The target was the methylated-DNA--[protein]-cysteine S-methyltransferase of Alphaproteobacteria.

Target sequence: MDEIGCRFATEIYLYGYRATLTGLAAVAVGRRGVAAVLLGAGRDELKRKLLEALPGATLVGDEDRIGATLDAVARHIDAPTGSLALDLDLRGEADELAVWAVLRAIPAGETRSYGALAREIGSGMTAQQVGAACAANRLAVVVPCHRVLKADGSISGYRWGVHRKRRLLSLETAA

Starting binder sequence: SNNGTVSRAQWVPVYREVIERNRKQFRRLMRALIAAGSAKARRDQRQLTREFRRHLRETRQLIREAQ

Folding the sequences together gives this model.
Amino acid sequence: MDEIGCRFATEIYLYGYRATLTGLAAVAVGRRGVAAVLLGAGRDELKRKLLEALPGATLVGDEDRIGATLDAVARHIDAPTGSLALDLDLRGEADELAVWAVLRAIPAGETRSYGALAREIGSGMTAQQVGAACAANRLAVVVPCHRVLKADGSISGYRWGVHRKRRLLSLETAA
Amino acid sequence: SNNGTVSRAQWVPVYREVIERNRKQFRRLMRALIAAGSAKARRDQRQLTREFRRHLRETRQLIREAQ
Repeated sequence: MDEIGCRFATEIYLYGYRATLTGLAAVAVGRRGVAAVLLGAGRDELKRKLLEALPGATLVGDEDRIGATLDAVARHIDAPTGSLALDLDLRGEADELAVWAVLRAIPAGETRSYGALAREIGSGMTAQQVGAACAANRLAVVVPCHRVLKADGSISGYRWGVHRKRRLLSLETAA
Repeated sequence: SNNGTVSRAQWVPVYREVIERNRKQFRRLMRALIAAGSAKARRDQRQLTREFRRHLRETRQLIREAQ
């Protein structure tokens, strides 16, 4: 029985919250950089999602220590037309990392289709794999998977809710 | 590399806070296992002790690296 299991994780993240135009943001910061940016309606929901996104980790609430990072992320979510100059701790499978790298190059106000990104990446990447990597993205807006649409321009889905994806796209076109 | 993130020196108090939090949890769980007194509980005591000692070694290493 592994009820006692690995109770004392050494991967430690500071976390906190900021209100944004697109919902409450939860941000987790590790020693290598921002590890999660999640969007949701409330702190309890988002705390559970942080634990799911960073399994086996110790989360320490400390908005004071990460206040500048929280503010920078919140400002970027509300006005994503500039670059965010923060270190990111991106972790994933090789295909996920490849997708997230090309997502980060999509300018605000532009979109791409899942198929076009798959063709850009090459190496047998499929549109379905691009979609799966978008769903696995733990860094909302900072890794801009909301800028990916179906070929007909419609929204397929969004990890943090289709209404938030519409809001983000609207903010980027209103600039 | 301090692009609006927490500096290495600022992490030291965080690591110490985590050690203390985990020491308190270790003591609580150990007390419950001692009270249970079964052969399984004694095996779990040994496993819990190994896990906490590993956590201490690893986290103290992070403190040393940050100083």

All structures and binding changes described here were predicted by computation, and none was measured.

The first round made the replacements Gln25Val+Leu29Ser, which yielded a binder predicted to be equivalent to the starting design. Both positions lay in the binder's first helix, facing a target loop. Val25 rested against the target's Arg7 and Phe8, which glutamine had only grazed, while Ser29 exchanged leucine's nonpolar contact with Arg7 for a hydrogen bond. Elsewhere, the salt bridge from binder Glu17 to target Arg65 disappeared, so gains and losses may have cancelled. The starting design remained the reference, the best design so far.

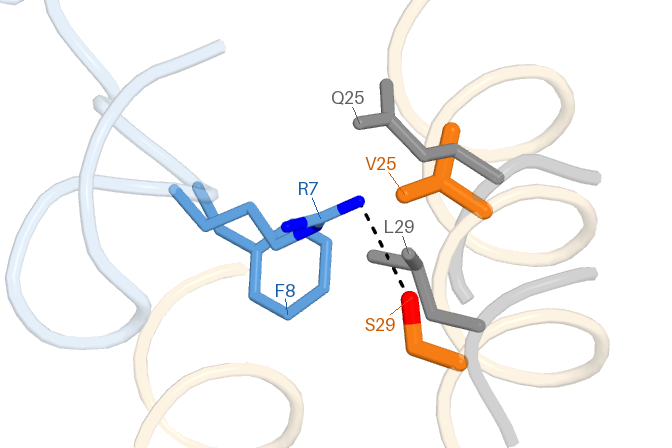
Gln25Val+Leu29Ser beside target Arg7 and Phe8, with old side chains in gray, new ones in orange and target residues in blue. The close-ups each come from a single predicted structure, whose polar contacts are dashed; the discussion ignores those that don't recur across predictions.

The predicted outcome of Val14Gln was a large loss of binding, and the reference stood. In the first helix, valine had lain against the target's Leu14 and Arg65. The variant could not be placed reliably on the target, so its contacts were unknown. Plausibly, a longer side chain with a polar amide was ill suited to a greasy spot where it would have to shed its water.

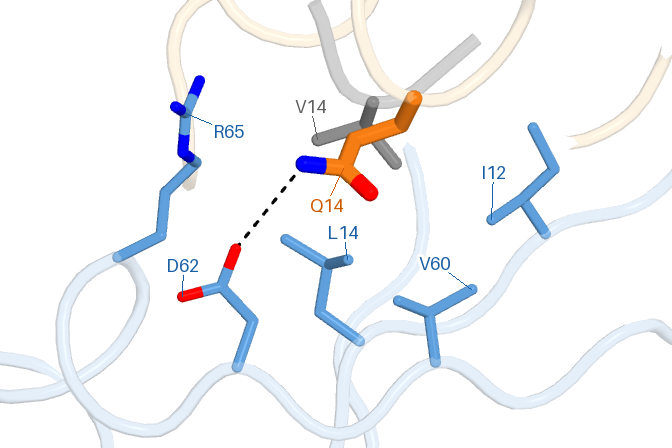
Val14Gln among target Ile12, Leu14, Val60, Asp62 and Arg65.

Mutant Phe52Trp came next, with predicted binding preserved. This second-helix position met the target's Phe8 with either side chain. The larger ring found no new partner, which suggested that phenylalanine already supplied what was useful here. The replacement was not kept.

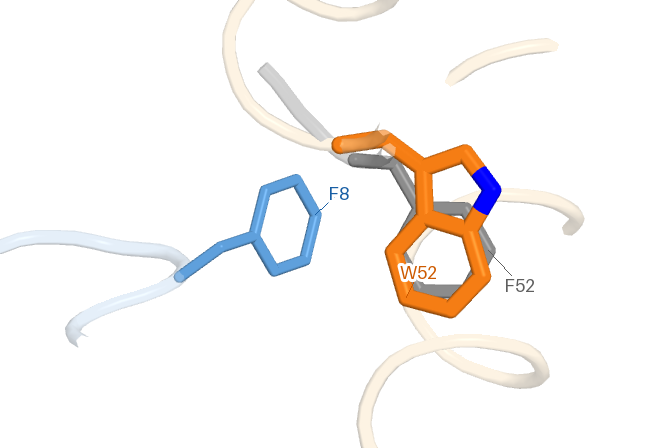
Phe52Trp beside target Phe8.

Ser1Asn, applied to the starting design, yielded much the same predicted binding. At the tip of the binder's opening loop, both small polar residues merely brushed the target's Asp87. A new contact between binder Thr5 and target Thr69 brought no evident benefit, and the reference was unchanged.

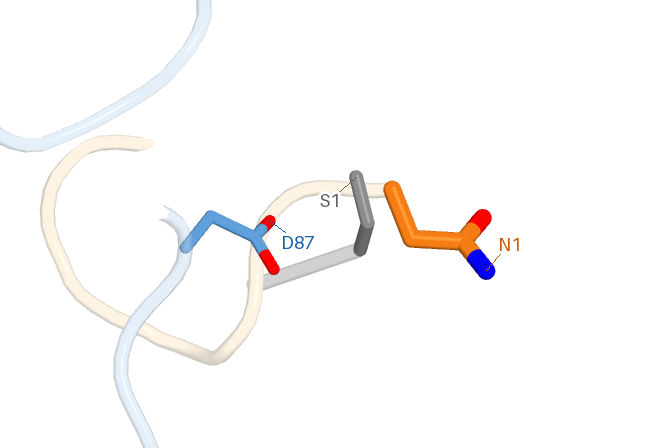
Ser1Asn near target Asp87.

The outcome of Thr59Met was a predicted gain in binding. From the second helix, threonine had hardly reached the target's Thr10, whereas methionine lay against both Thr10 and the strand residue Ile12. Its long, flexible, nonpolar side chain probably covered surface that threonine had left open. Binder His55 also gained a hydrogen bond to the backbone of target Phe8. This variant became the reference.

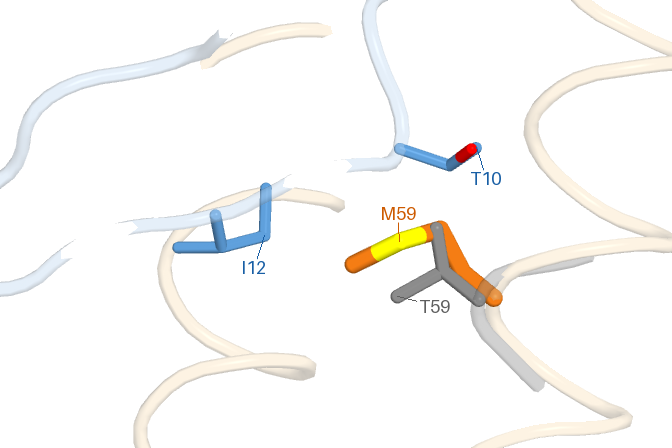
Thr59Met with target Thr10 and Ile12.

In mutant Pro13Glu+Leu29Glu, predicted binding was enhanced. Both replacements put an acid in the first helix opposite a target arginine. Glu13 formed a salt bridge with Arg65, which proline had scarcely contacted, and Glu29 formed one with Arg7 in place of leucine's nonpolar contact. Binder Leu62 lost touch with target Arg31. Charge pairing was a likely explanation, and removing a proline may also have steadied the helix, but neither replacement was tested alone. Both passed into the new reference.

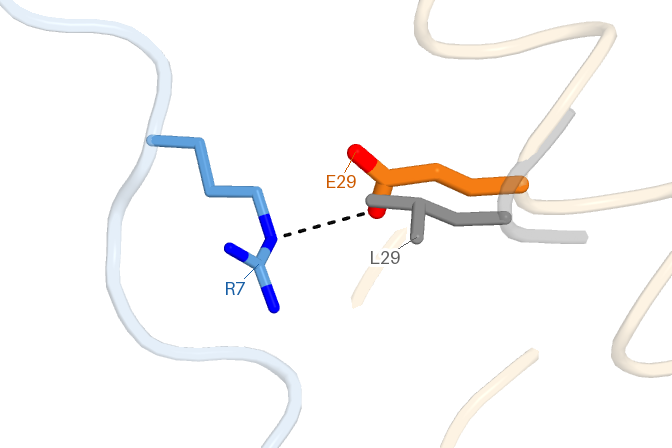
Leu29Glu beside target Arg7.

Arg8Ser yielded a binder predicted to match the reference and was set aside. The arginine, in the binder's first helix, had held no lasting contact with the target, while serine made a hydrogen bond to the target's Arg31. An exposed hydrogen bond often adds little, because water can satisfy the same groups.

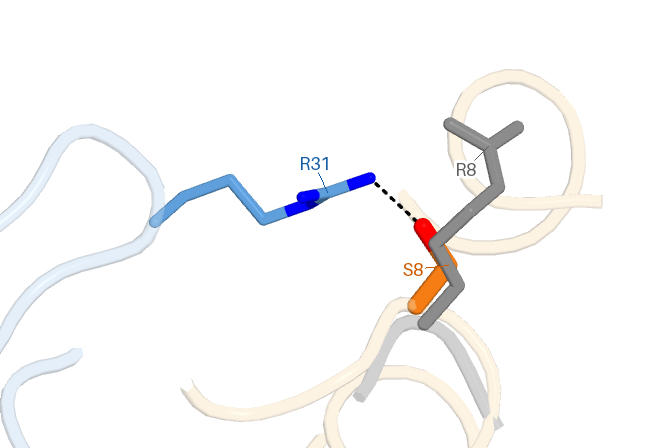
Arg8Ser near target Arg31.

The predicted outcome of Arg21Met was no real change in binding. This first-helix arginine had only skimmed the target's Thr58. Methionine instead leaned on Met1 and Glu3 at the start of the target chain, and binder Leu62 picked up target Thr10. Contact with a chain end, which is often mobile, may have been worth little. The reference stayed.

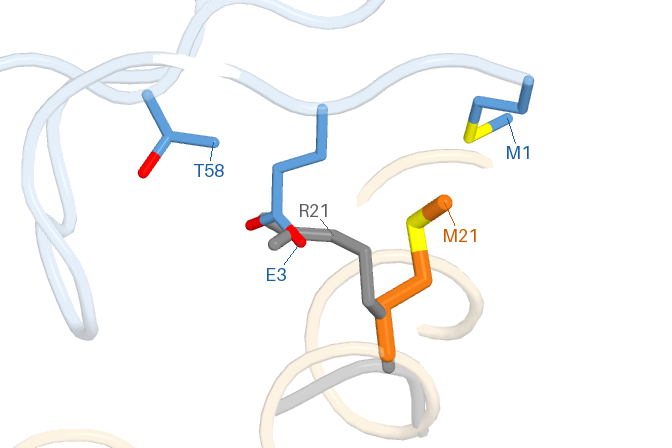
Arg21Met with target Met1, Glu3 and Thr58.

Mutant Arg16Gly+Arg21Met likewise had its predicted binding preserved and was not adopted. Met21 again met the target's Met1 and Glu3, and binder position 16 had no persistent partner as either arginine or glycine. Comparison with the preceding round suggested that Arg16 was dispensable for the interface, although glycine generally makes a helix less stable.

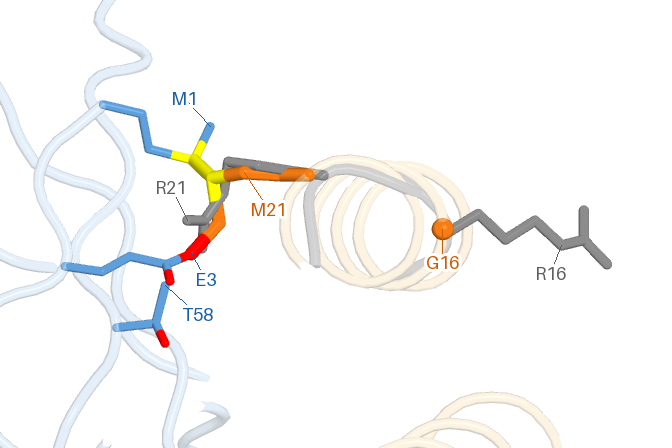
Arg16Gly+Arg21Met, shown with target Met1, Glu3 and Thr58.

Thr5Tyr, applied to the reference, yielded equivalent predicted binding. In the binder's opening loop, slight contact with target Thr69 gave way to a ring lying against target Ala68 and Leu86. Binder Leu48, Glu51 and His55 also gained contacts, with target Arg7, Ile4 and Thr10 respectively. These additions did not explain the flat result, and the replacement was dropped.

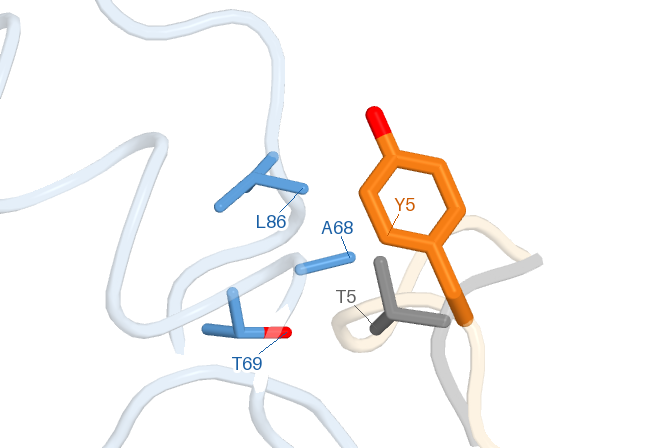
Thr5Tyr with target Ala68, Thr69 and Leu86.

The outcome of Gln25Arg was no appreciable change in predicted binding. Where glutamine had grazed the target's Arg7, arginine lay along it and formed a salt bridge with target Glu3. Binder Arg21 also paired with Glu3 and touched target Met1, while binder Leu62 reached target Thr10. Placing a positive charge beside Arg7 may have offset the new attraction. The reference was retained.

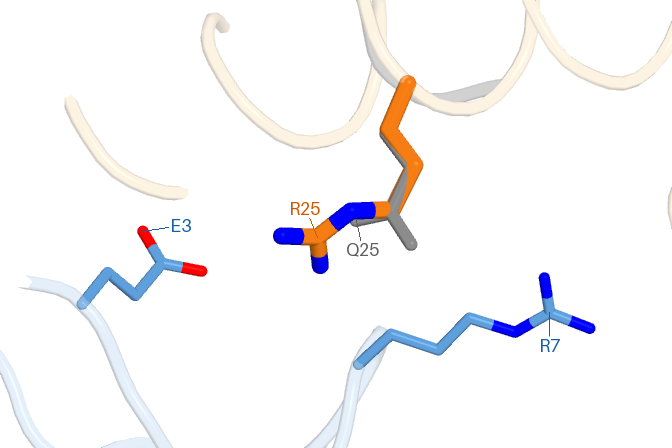
Gln25Arg between target Glu3 and Arg7.

In mutant Tyr15Pro+Asp44Phe, predicted binding was greatly diminished, and the variant was rejected. Tyr15, in the first helix, had covered the target's Ile12, and Asp44, in the second, had rested on its Ile4. No trustworthy arrangement of the new complex emerged. Proline was the natural suspect, since it removed an aromatic contact and lacks the backbone hydrogen that a helix needs, but the effect of Phe44 could not be separated.

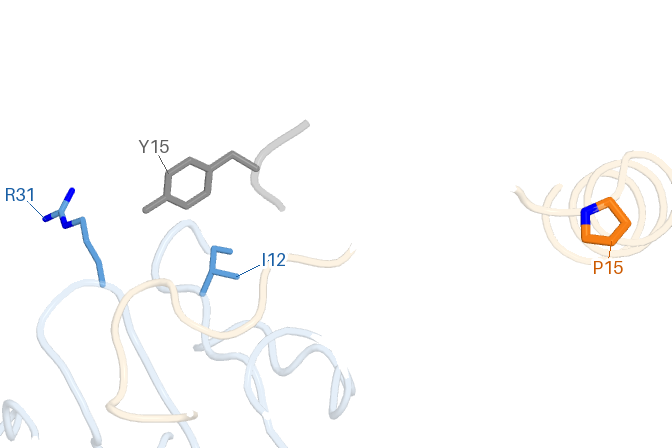
Tyr15Pro near target Ile12 and Arg31, with the variant laid onto the earlier design's pose.

Gln47Asp yielded a binder predicted to be on a par with the reference, which stayed in place. Aspartate sat closer against the target's Ile4 than glutamine had, and binder Glu51, a turn further along the second helix, shifted from target Phe8 to Ile4. A carboxylate has little to offer an isoleucine, so this looked like a rearrangement without a chemical advantage.

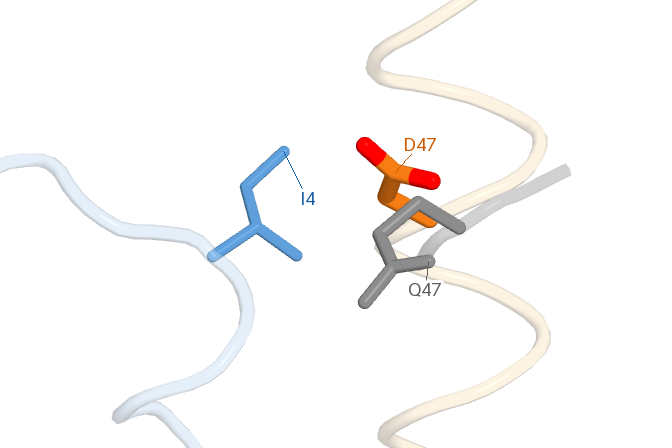
Gln47Asp beside target Ile4.

The predicted outcome of Arg8Ser+His55Phe was a gain in binding. Ser8 came only lightly into contact with the target's Arg31, where arginine had had no stable partner. In the second helix, His55 had touched target Phe8 and hydrogen-bonded to its backbone. Phe55 gave up that bond but lay across both Phe8 and Thr10. Since Arg8Ser alone had made no difference on the same reference, the gain probably came from Phe55, whose nonpolar ring seemed to suit this loop better than histidine's polar one. Both replacements were carried forward as the reference.

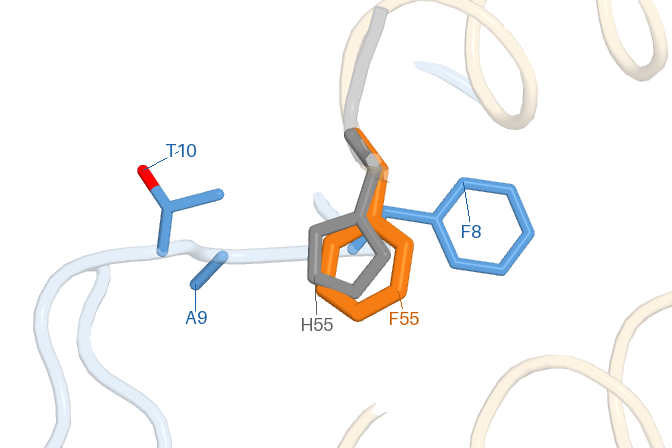
His55Phe against target Phe8, Ala9 and Thr10.

Mutant Phe55Val followed, and its predicted binding was diminished. Valine still reached the target's Phe8 and Thr10, but binder Arg54 lost its hydrogen bond to the Phe8 backbone, and a new contact from binder Gln25 to Phe8 did not compensate. Nonpolar character alone was apparently not enough, as a small branched side chain covers less surface than a broad ring. Phe55 was retained.

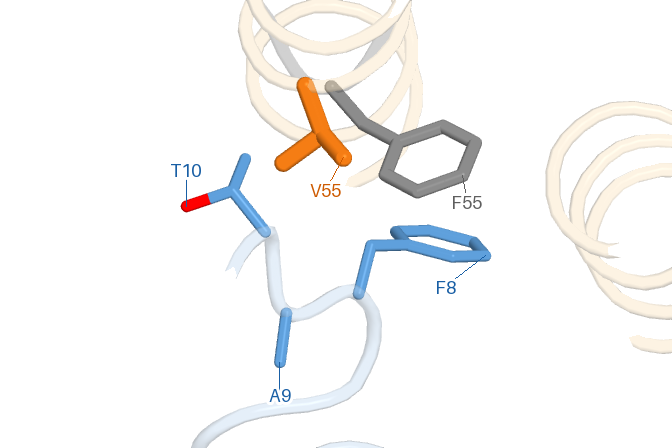
Phe55Val against target Phe8, Ala9 and Thr10.

Glu29Gln+Asp44Glu, applied to the reference, yielded comparable predicted binding and was not kept. The binder's salt bridge to target Arg7 became a hydrogen bond, and Glu44 did not maintain aspartate's contact with target Ile4. Meanwhile, binder Thr5 and Val6 gained contacts with target Ala68 and Ile66. Unless those made up for a loss, neither the charge at position 29 nor the contact at position 44 was essential.

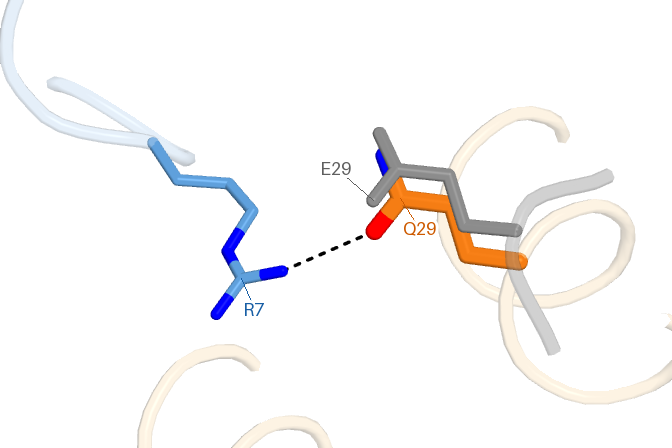
Glu29Gln beside target Arg7.

The predicted outcome of Arg21Leu was no real change in binding, so it too was left out. Leucine rested on the target's Glu3, whereas arginine had skirted its Thr58 and Leu59. Binder Asn22 gained a hydrogen bond to the backbone of target Phe8, and binder Gln25 settled against target Arg7. As with methionine, a nonpolar side chain at position 21 changed the contacts without evident benefit.

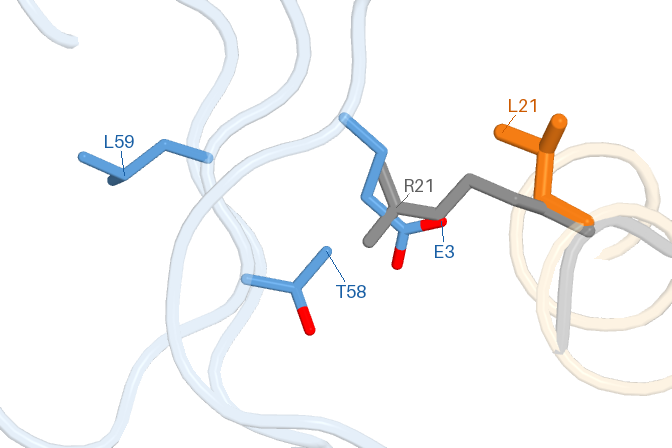
Arg21Leu with target Glu3, Thr58 and Leu59.

The best design overall therefore carried Arg8Ser+Pro13Glu+Leu29Glu+His55Phe+Thr59Met. Its interface was modelled with confidence, and it was predicted to bind far better than the starting design.

Final binder sequence: SNNGTVSSAQWVEVYREVIERNRKQFRREMRALIAAGSAKARRDQRQLTREFRRFLREMRQLIREAQ

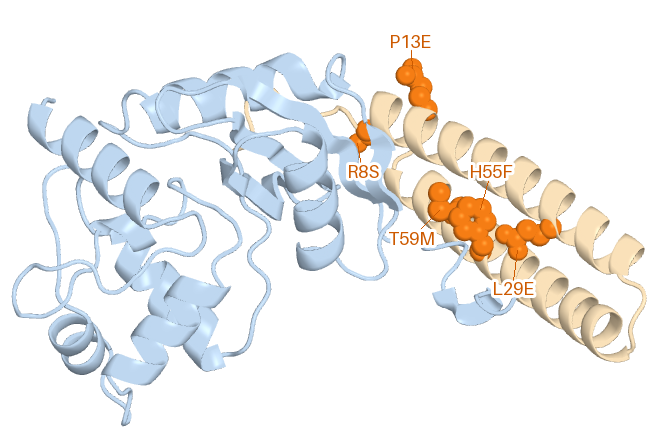
The final complex, with the target in pale blue, the binder in pale orange and side chains that differ from the start as orange spheres.

Taken together, the predictions favored nonpolar coverage of two adjoining target surfaces. On the loop bearing Phe8 and Thr10, binder Phe26, Leu48, Phe52 and Phe55 gathered around Phe8. Position 55 did best with phenylalanine, and position 59 with a methionine long enough to bridge Thr10 and Ile12. On the strands bearing Ile12 and Leu14, the interface rested on binder Trp11, Val14, Tyr15 and Val18, although Trp11 and Val18 were never varied.

Around this core, the predictions favored polar partners for the target's arginines: binder Glu13 and Glu17 facing Arg65, and Glu29, or perhaps glutamine, facing Arg7. Extra contacts from binder positions 1, 5, 8, 21, 25 and 47 offered little, as did a larger ring at 52. The changes to avoid, on these predictions, were a polar glutamine at position 14, a small valine at position 55, and proline at 15 combined with phenylalanine at 44.